Engineer: The target is a KTSC domain-containing protein from Enterococcus: MRMTPVKSSFLSAFGYDRDSKELCVVFPSGAYTHSGVPQNIYEGLSTAQSKDFFYRRHIAQYPIRKEN

The starting antibody Fv, numbered sequentially along each chain, is: VH: QVQLVQSEAEVKKPGSSVKVSCKASGGTFSSNIVSWVRQAPGQGLEWMGGIFALFGDANYAQKFQGRVTITADKSTSTAYMELSSLRSEDTAVYYCARESDDLSESSLLTLAYWGQGTLVTVSS VL: DIQMTQSPSSLSASVGDRVTITCRASQSINNNLNWYQQKPGKAPKLLIYAASNLQSGVPSRFSGSGSGTDFTLTISSLQPEDFATYYCQQSKTFPLTFGQGTKVEIK

Computed backbone of the complex, before any changes:
């Protein structure tokens, strides 16, 4: 999965796998993976002016696991 | 409905620390940002910082960087603000505040819910 | 940081008056501007969000307008319970910042 760096208040990187529908996000506390994320939601994050706010509003609700 | 209940008023000596609690009930705690705002006597409102409770990540105003620590306990829906190296100018009412549960872009980071405030008095 | 400047710092008015308070941001905040009312000894209360949206339960005599850098709170007919201090706040980016406040007093 290719990770895209982000300059924002909390989110520092994200990446998406179209086949598995998994979105990985990196925060100061660690890396997390959301499942079942539609491609249009990933595209919304990619183009969002505020990626922190987009994440909280549209992505945080998807099932999640913390990466080791 | 969302309610924010803060810990009781405190009197502290200079050089000490204070930790104020903010217990949330109703609504969703983890996906929201809880902010801390203070108001010195006769003065305006000053944002100190906020925490994304889901992961425990906090952002601080530069003025307080290094002296303030904001934490959250998801299991009790409680946020905490700890201010160290207290000085007389830290005498203020400290509020916790939280954005609306309305998930529209127009309501992001609005401070829709406020705690009752906690007076911290710093005197010798 | 985005600086918020309110004008006037205080004003005196009579019941029934139309009151106008202005807020200026040091850079564009689009419509990310909120207004609060605070009475002595009480927590602030949200009145207006996103420049012009009335918060639920707030009387229709309150209205907000503006975008970019210049914003206005209007009270169309001042009531006895409206004597308070009013704050604007930008919600575009961290750190969140407030105007210095406008005290509305009885004439």
């Amino acid at each position: 999965m290719r990770m895209t760096p982000v300059k924002s208040s909390f989110l520092s990187a994200f990446g998406y796998d179209r086949d598995s529908k998994e979105l990985c996000v990196v925060f100061p506390s660690g890396a997390y993976t959301h499942s079942g994320v539609p491609q249009n939601i990933y595209e919304g994050l990619s183009t969002a002016q505020s990626k922190d706010f987009f994440y909280r509003r549209h992505i945080a609700q998807y099932p999640i696991r913390k990466e080791n | 409905q969302v309610q924010l209940v803060q810990s009781e008023a405190e009197v502290k000596k200079p050089g000490s620390s204070v930790k104020v609690s903010c217990k949330a009930s109703g609504g969703t705690f983890s996906s929201n940002i809880v902010s801390w705002v203070r108001q010195a006597p006769g003065q305006g409102l000053e944002w100190m910082g906020g925490i994304f409770a889901l992961f425990g990540d906090a952002n601080y105003a530069q003025k307080f960087q290094g002296r303030v620590t904001i934490t959250a306990d998801k299991s009790t829906s409680t946020a905490y603000m700890e201010l160290s190296s207290l000085r007389s100018e830290d005498t203020a009412v400290y509020y916790c505040a939280r954005e609306s549960d309305d998930l529209s872009e127009s309501s992001l980071l609005t401070l829709a819910y406020w705690g009752q405030g906690t007076l911290v008095t710093v005197s010798s | 940081d985005i600086q918020m400047t309110q004008s006037p710092s205080s004003l005196s008015a009579s019941v029934g008056d139309r009151v106008t308070i202005t807020c200026r941001a040091s850079q564009s905040i689009n419509n990310n501007l909120n207004w609060y009312q605070q009475k002595p000894g009480k927590a602030p209360k949200l009145l207006i969000y996103a420049a012009s949206n009335l918060q639920s339960g707030v009387p229709s005599r309150f209205s907000g307008s503006g975008s970019g850098t210049d914003f206005t709170l209007t009270i169309s007919s001042l009531q006895p319970e409206d004597f308070a201090t009013y704050y604007c706040q930008q919600s575009k980016t961290f750190p969140l910042t407030f105007g210095q406040g406008t005290k509305v007093e009885i004439k």

How does it sit?

Analyst: All structures and binding outcomes here are computed, not measured. VH Phe52 and Phe55 lie on a largely aromatic target patch that includes Phe10, Phe27, Tyr32 and Tyr55. VH Asp57 hydrogen-bonds to target Ser29. CDR-H3 meets the target's helical Phe53, Arg56 and Arg57, with VH Glu99 salt-bridging Arg56. VL Phe94 rests on the target's Ser9–Phe10 loop.

Engineer: The first step puts serine in place of VH Asp102, a CDR-H3 residue with no steady target contact. True or false: this is predicted to favor binding.

Analyst: False; predicted binding is about the same. Serine finds no steady partner either, so the parent, our best design so far, stays.

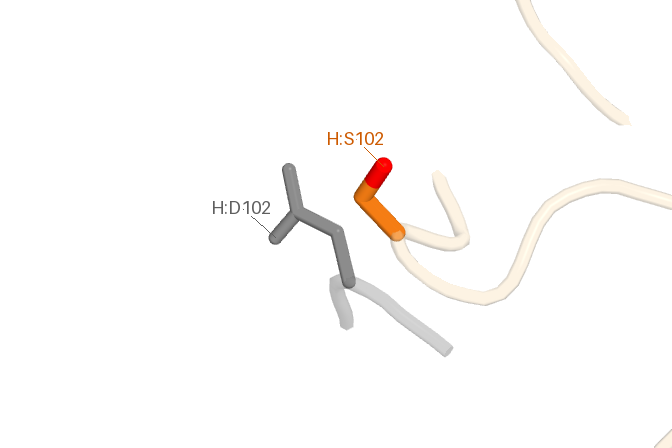
Serine in place of VH Asp102, with old side chains gray, new ones orange and target residues blue in the close-ups, though none is near enough to draw here. Dashes in these pictures mark polar contacts in a single prediction; the discussion ignores those that don't recur across predictions.

Engineer: What's the likely effect of lysine in place of VH Asn59, which touches target Phe10 from CDR-H2?

Analyst: A predicted gain in binding. Lysine lies against target Ser9 and Phe10 and hydrogen-bonds to the Ser9 backbone, probably thanks to its longer reach. This becomes the parent.

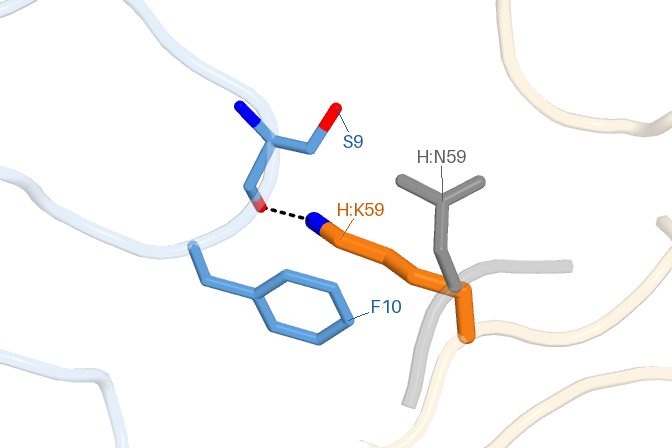
Lysine in place of VH Asn59, beside target Ser9 and Phe10.

Engineer: What happens to affinity with serine in place of that VH Lys59, which holds Ser9 and Phe10?

Analyst: Predicted affinity falls. Serine keeps Phe10 but loses Ser9, apparently too short to reach it. Lysine stays.

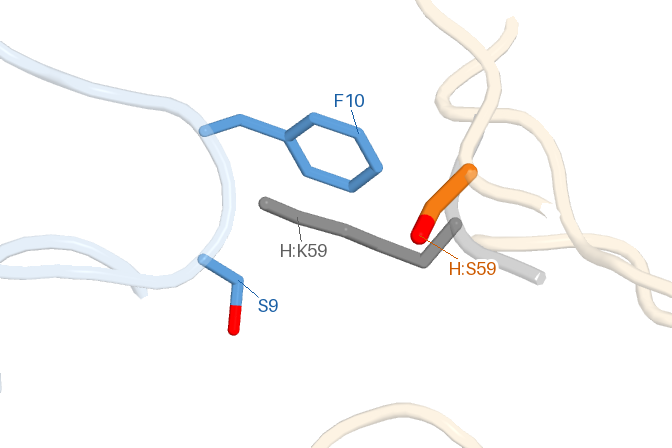
Serine in place of VH Lys59, beside target Ser9 and Phe10.

Engineer: VL Phe94, in CDR-L3, leans on the same target pair. Could leucine in its place boost predicted binding?

Analyst: No, it is predicted to reduce binding. Leucine touches only Ser9, and VH Lys59 stops packing against that serine. The ring may support both the Phe10 contact and its neighbor's position.

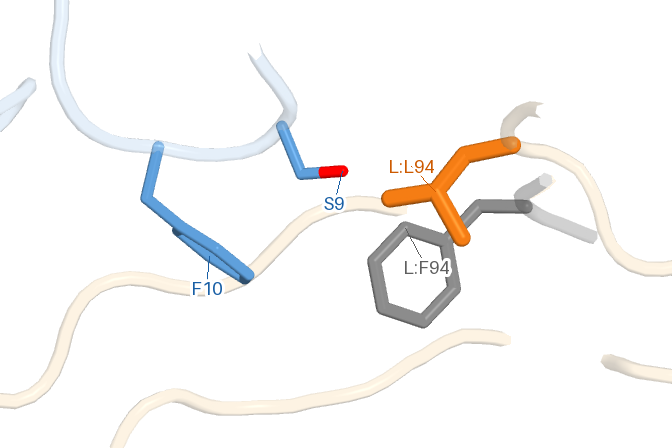
Leucine in place of VL Phe94, near target Ser9 and Phe10.

Engineer: True or false: proline in place of VL Phe94, the ring against Ser9 and Phe10, improves on the parent.

Analyst: False; it is predicted to weaken binding. Proline merely grazes Ser9, and seems too compact to cover the loop.

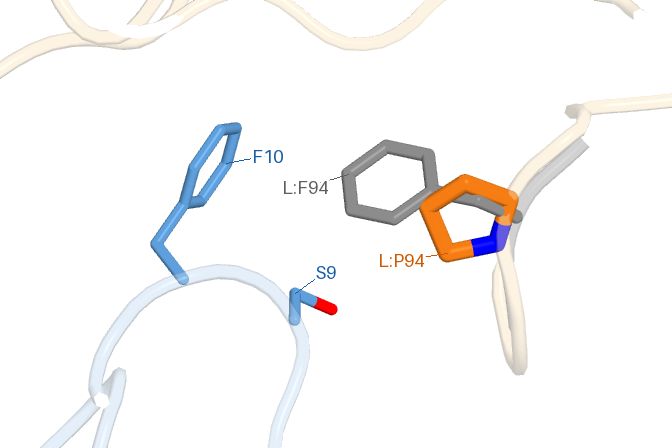
Proline in place of VL Phe94, near target Ser9 and Phe10.

Engineer: VH Phe52, in CDR-H2, nestles among target Phe10, Phe27, Tyr55 and Arg56. What should we expect from isoleucine there?

Analyst: A large loss in predicted binding. The complex has no reliable pose, so new contacts can't be read. A smaller, branched side chain presumably cannot replace a flat ring among those aromatics.

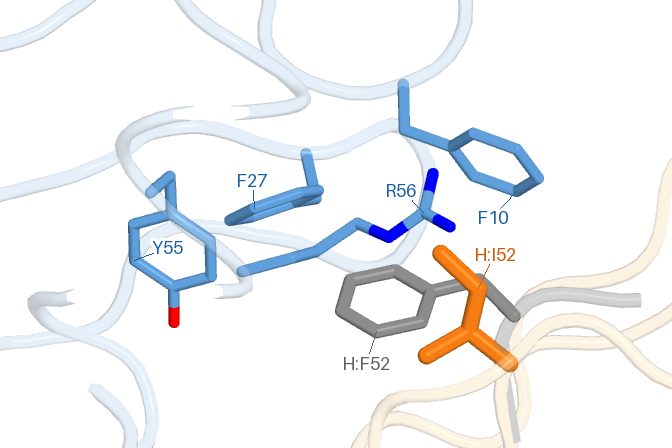
Isoleucine in place of VH Phe52, with target Phe10, Phe27, Tyr55 and Arg56.

Engineer: Nearby, VH Phe55 contacts target Phe27, Tyr32, Tyr55 and Ile64. How does affinity respond to tyrosine in its place?

Analyst: Computed affinity drops. Tyrosine keeps that packing and adds hydrogen bonds to target His34 and Tyr55. Perhaps they don't repay the cost of stripping water from a hydroxyl in a greasy site.

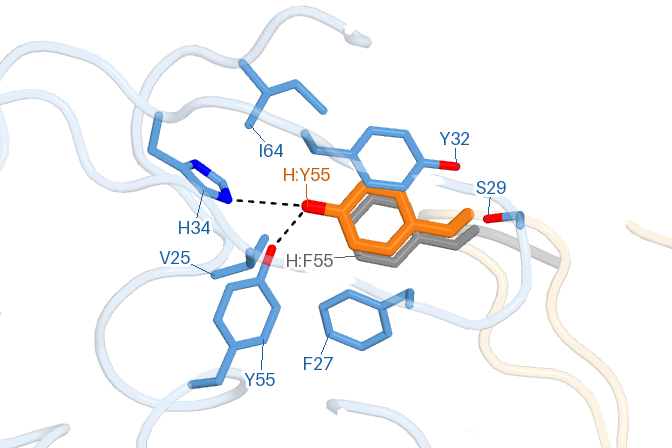
Tyrosine in place of VH Phe55, among target Phe27, Tyr32, His34, Tyr55 and Ile64.

Engineer: Could tryptophan in place of VL Phe94, on target Ser9 and Phe10, strengthen modelled binding?

Analyst: No, binding is expected to weaken. Tryptophan touches both and adds a hydrogen bond to Ser9, so contacts don't explain the loss. With leucine and proline also worse, phenylalanine's size and shape may simply fit best.

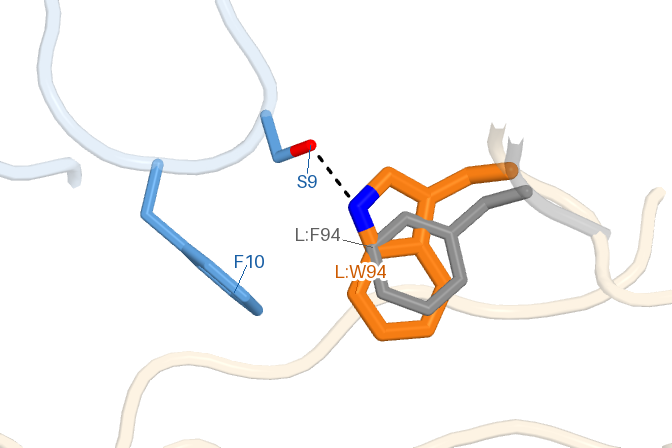
Tryptophan in place of VL Phe94, beside target Ser9 and Phe10.

Engineer: In the parent, VH Ile33 of CDR-H1 sits against target Phe10 and Arg56. True or false: leucine in its place is expected to favor binding.

Analyst: False; predicted binding is far worse, and no trustworthy pose emerges. The two residues are isomers, which suggests that where the side chain branches matters here.

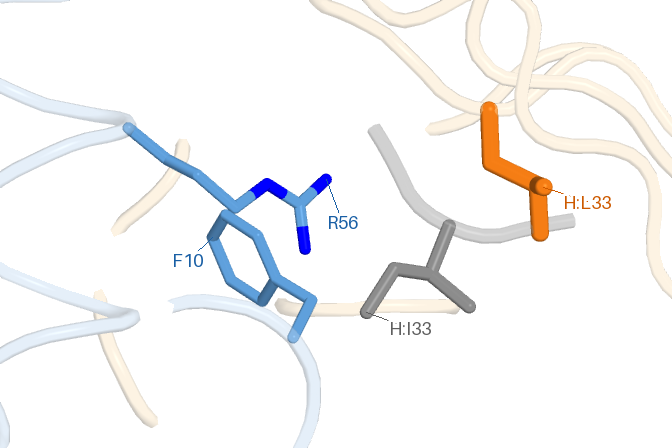
Leucine in place of VH Ile33, with target Phe10 and Arg56.

Engineer: VH Leu103, in CDR-H3, packs against target Phe53 and Arg56, and its backbone hydrogen-bonds to Arg57. What's the likely effect of aspartate there?

Analyst: A gain in computed binding. Aspartate itself only brushes target Phe53, Arg57 and His58, but its surroundings rearrange. VH Ser31 moves its backbone hydrogen bond from Arg56 to Arg57, which also gains a hydrogen bond from VH Asn32 and a salt bridge with VH Glu99. VH Phe52 loses contact with Phe10. The benefit seems indirect, perhaps from a more acidic loop settling beside the arginines. This is the new parent.

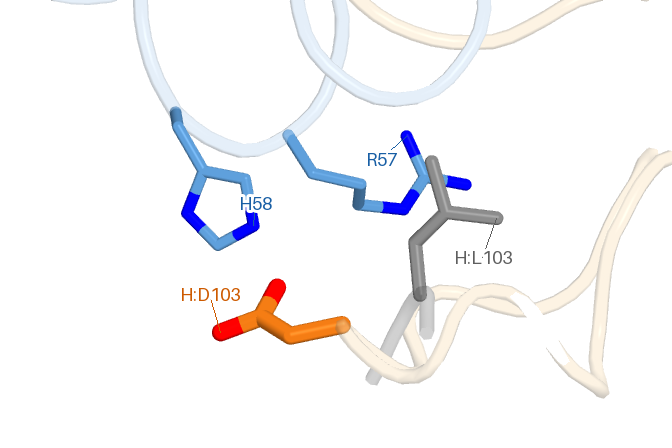
Aspartate in place of VH Leu103, near target Arg57 and His58, with the old binder laid onto the new pose.

Engineer: VL Asn32, in CDR-L1, has no steady target contact. What happens to affinity with tyrosine in its place?

Analyst: Predicted affinity rises, and the swap is carried forward. Tyrosine just reaches target Gln49, too faint a contact to explain the gain.

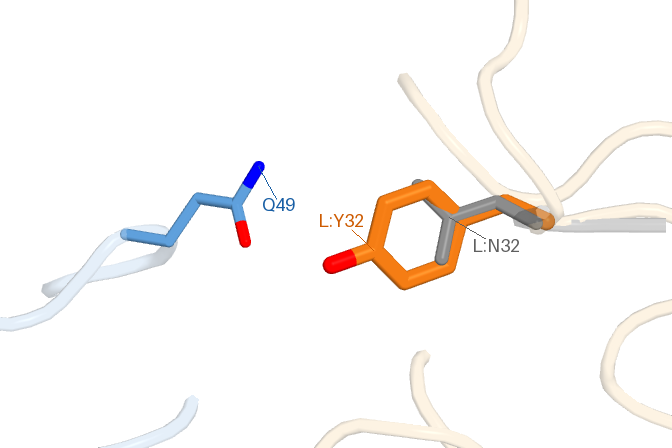
Tyrosine in place of VL Asn32, near target Gln49.

Engineer: Could methionine in place of VH Phe55, against target Phe27, Tyr32, Tyr55 and Ile64, boost predicted binding?

Analyst: No, binding is expected to stay level. Methionine loses Ile64 but keeps the aromatic partners, so a flexible nonpolar chain appears sufficient. The parent keeps phenylalanine.

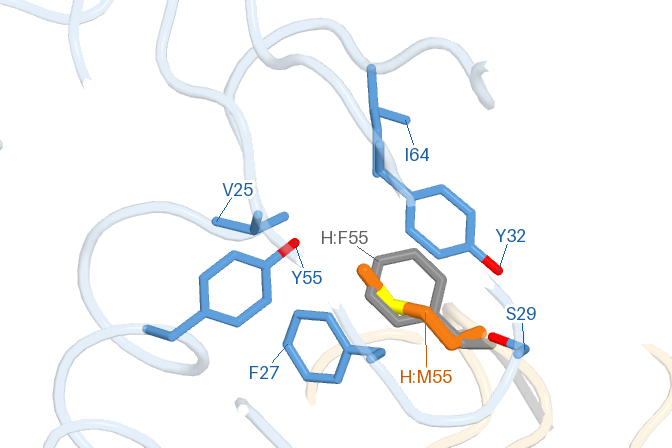
Methionine in place of VH Phe55, among target Phe27, Tyr32, Tyr55 and Ile64.

Engineer: VH Leu54, in CDR-H2, lightly touches target Tyr55 and Ala60. True or false: isoleucine in its place helps.

Analyst: False; modelled binding is much weaker. Isoleucine grazes only Ala60, a small change for so large a loss. Branching next to the backbone might disturb the loop carrying VH Phe52 and Phe55.

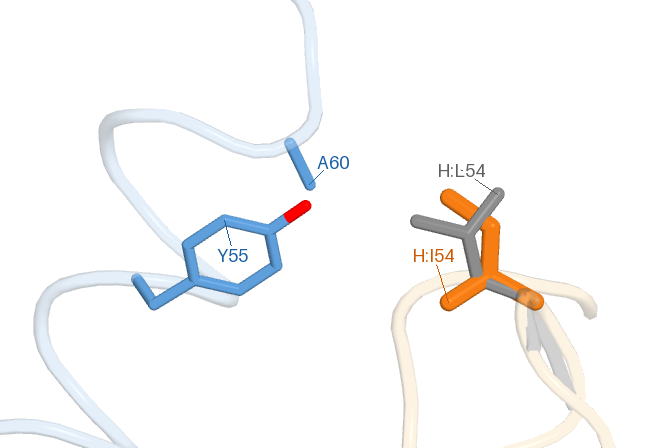
Isoleucine in place of VH Leu54, near target Tyr55 and Ala60.

Engineer: What would leucine do in place of VH Phe55, with its target partners Phe27, Tyr32, Tyr55 and Ile64?

Analyst: No real change in binding is predicted, so the parent stands. Leucine retains just Phe27 and Tyr32. Taken with methionine and tyrosine, this suggests nonpolar character matters more here than a ring.

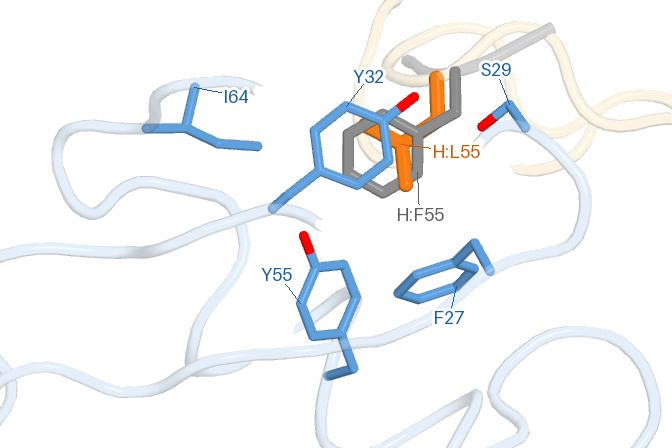
Leucine in place of VH Phe55, among target Phe27, Tyr32, Tyr55 and Ile64.

Engineer: VH Ser104, in CDR-H3, skims target Phe53. What happens to affinity with leucine in its place?

Analyst: Predicted affinity falls sharply. Leucine still only skims Phe53, and VH Ser31 loses its backbone hydrogen bond to target Arg57. The bulk may unsettle the arrangement around that arginine.

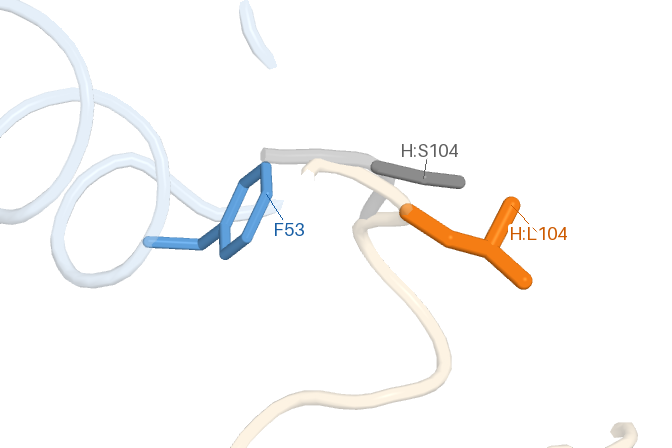
Leucine in place of VH Ser104, near target Phe53.

Engineer: Which design comes out best?

Analyst: The one carrying VH Lys59, VH Asp103 and VL Tyr32, with a confidently modelled interface and far better predicted binding than the start: VH: QVQLVQSEAEVKKPGSSVKVSCKASGGTFSSNIVSWVRQAPGQGLEWMGGIFALFGDAKYAQKFQGRVTITADKSTSTAYMELSSLRSEDTAVYYCARESDDDSESSLLTLAYWGQGTLVTVSS VL: DIQMTQSPSSLSASVGDRVTITCRASQSINNYLNWYQQKPGKAPKLLIYAASNLQSGVPSRFSGSGSGTDFTLTISSLQPEDFATYYCQQSKTFPLTFGQGTKVEIK

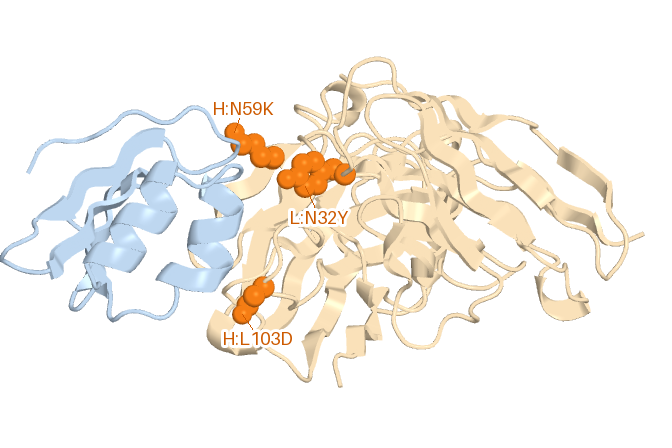
The final complex, target pale blue and binder pale orange, with side chains that differ from the start as orange spheres.

Engineer: So what does this target want from a binder?

Analyst: The predictions favor closely fitted nonpolar side chains on its aromatic patch: isoleucine at VH 33, phenylalanine at VH 52 and VL 94, and phenylalanine, methionine or leucine at VH 55. Beside that patch, they favor VH Lys59 reaching the target's Ser9 backbone, while VH Asp57 holds Ser29.

Target Arg56 and Arg57 suit acidic, polar surroundings. In the best model VH Glu99 bridges both, and Arg57 also bonds to VH Asn32 and the backbones of VH Ser31, Ser100 and Asp102. VH Glu105 and Leu108 cover target Phe53. Aspartate at VH 103 and tyrosine at VL 32 are favored despite little direct contact.

The predictions argue against tyrosine at VH 55, shortening VH 59, resizing VL 94 and, most strongly, isoleucine at VH 52 or 54 and leucine at VH 33 or 104.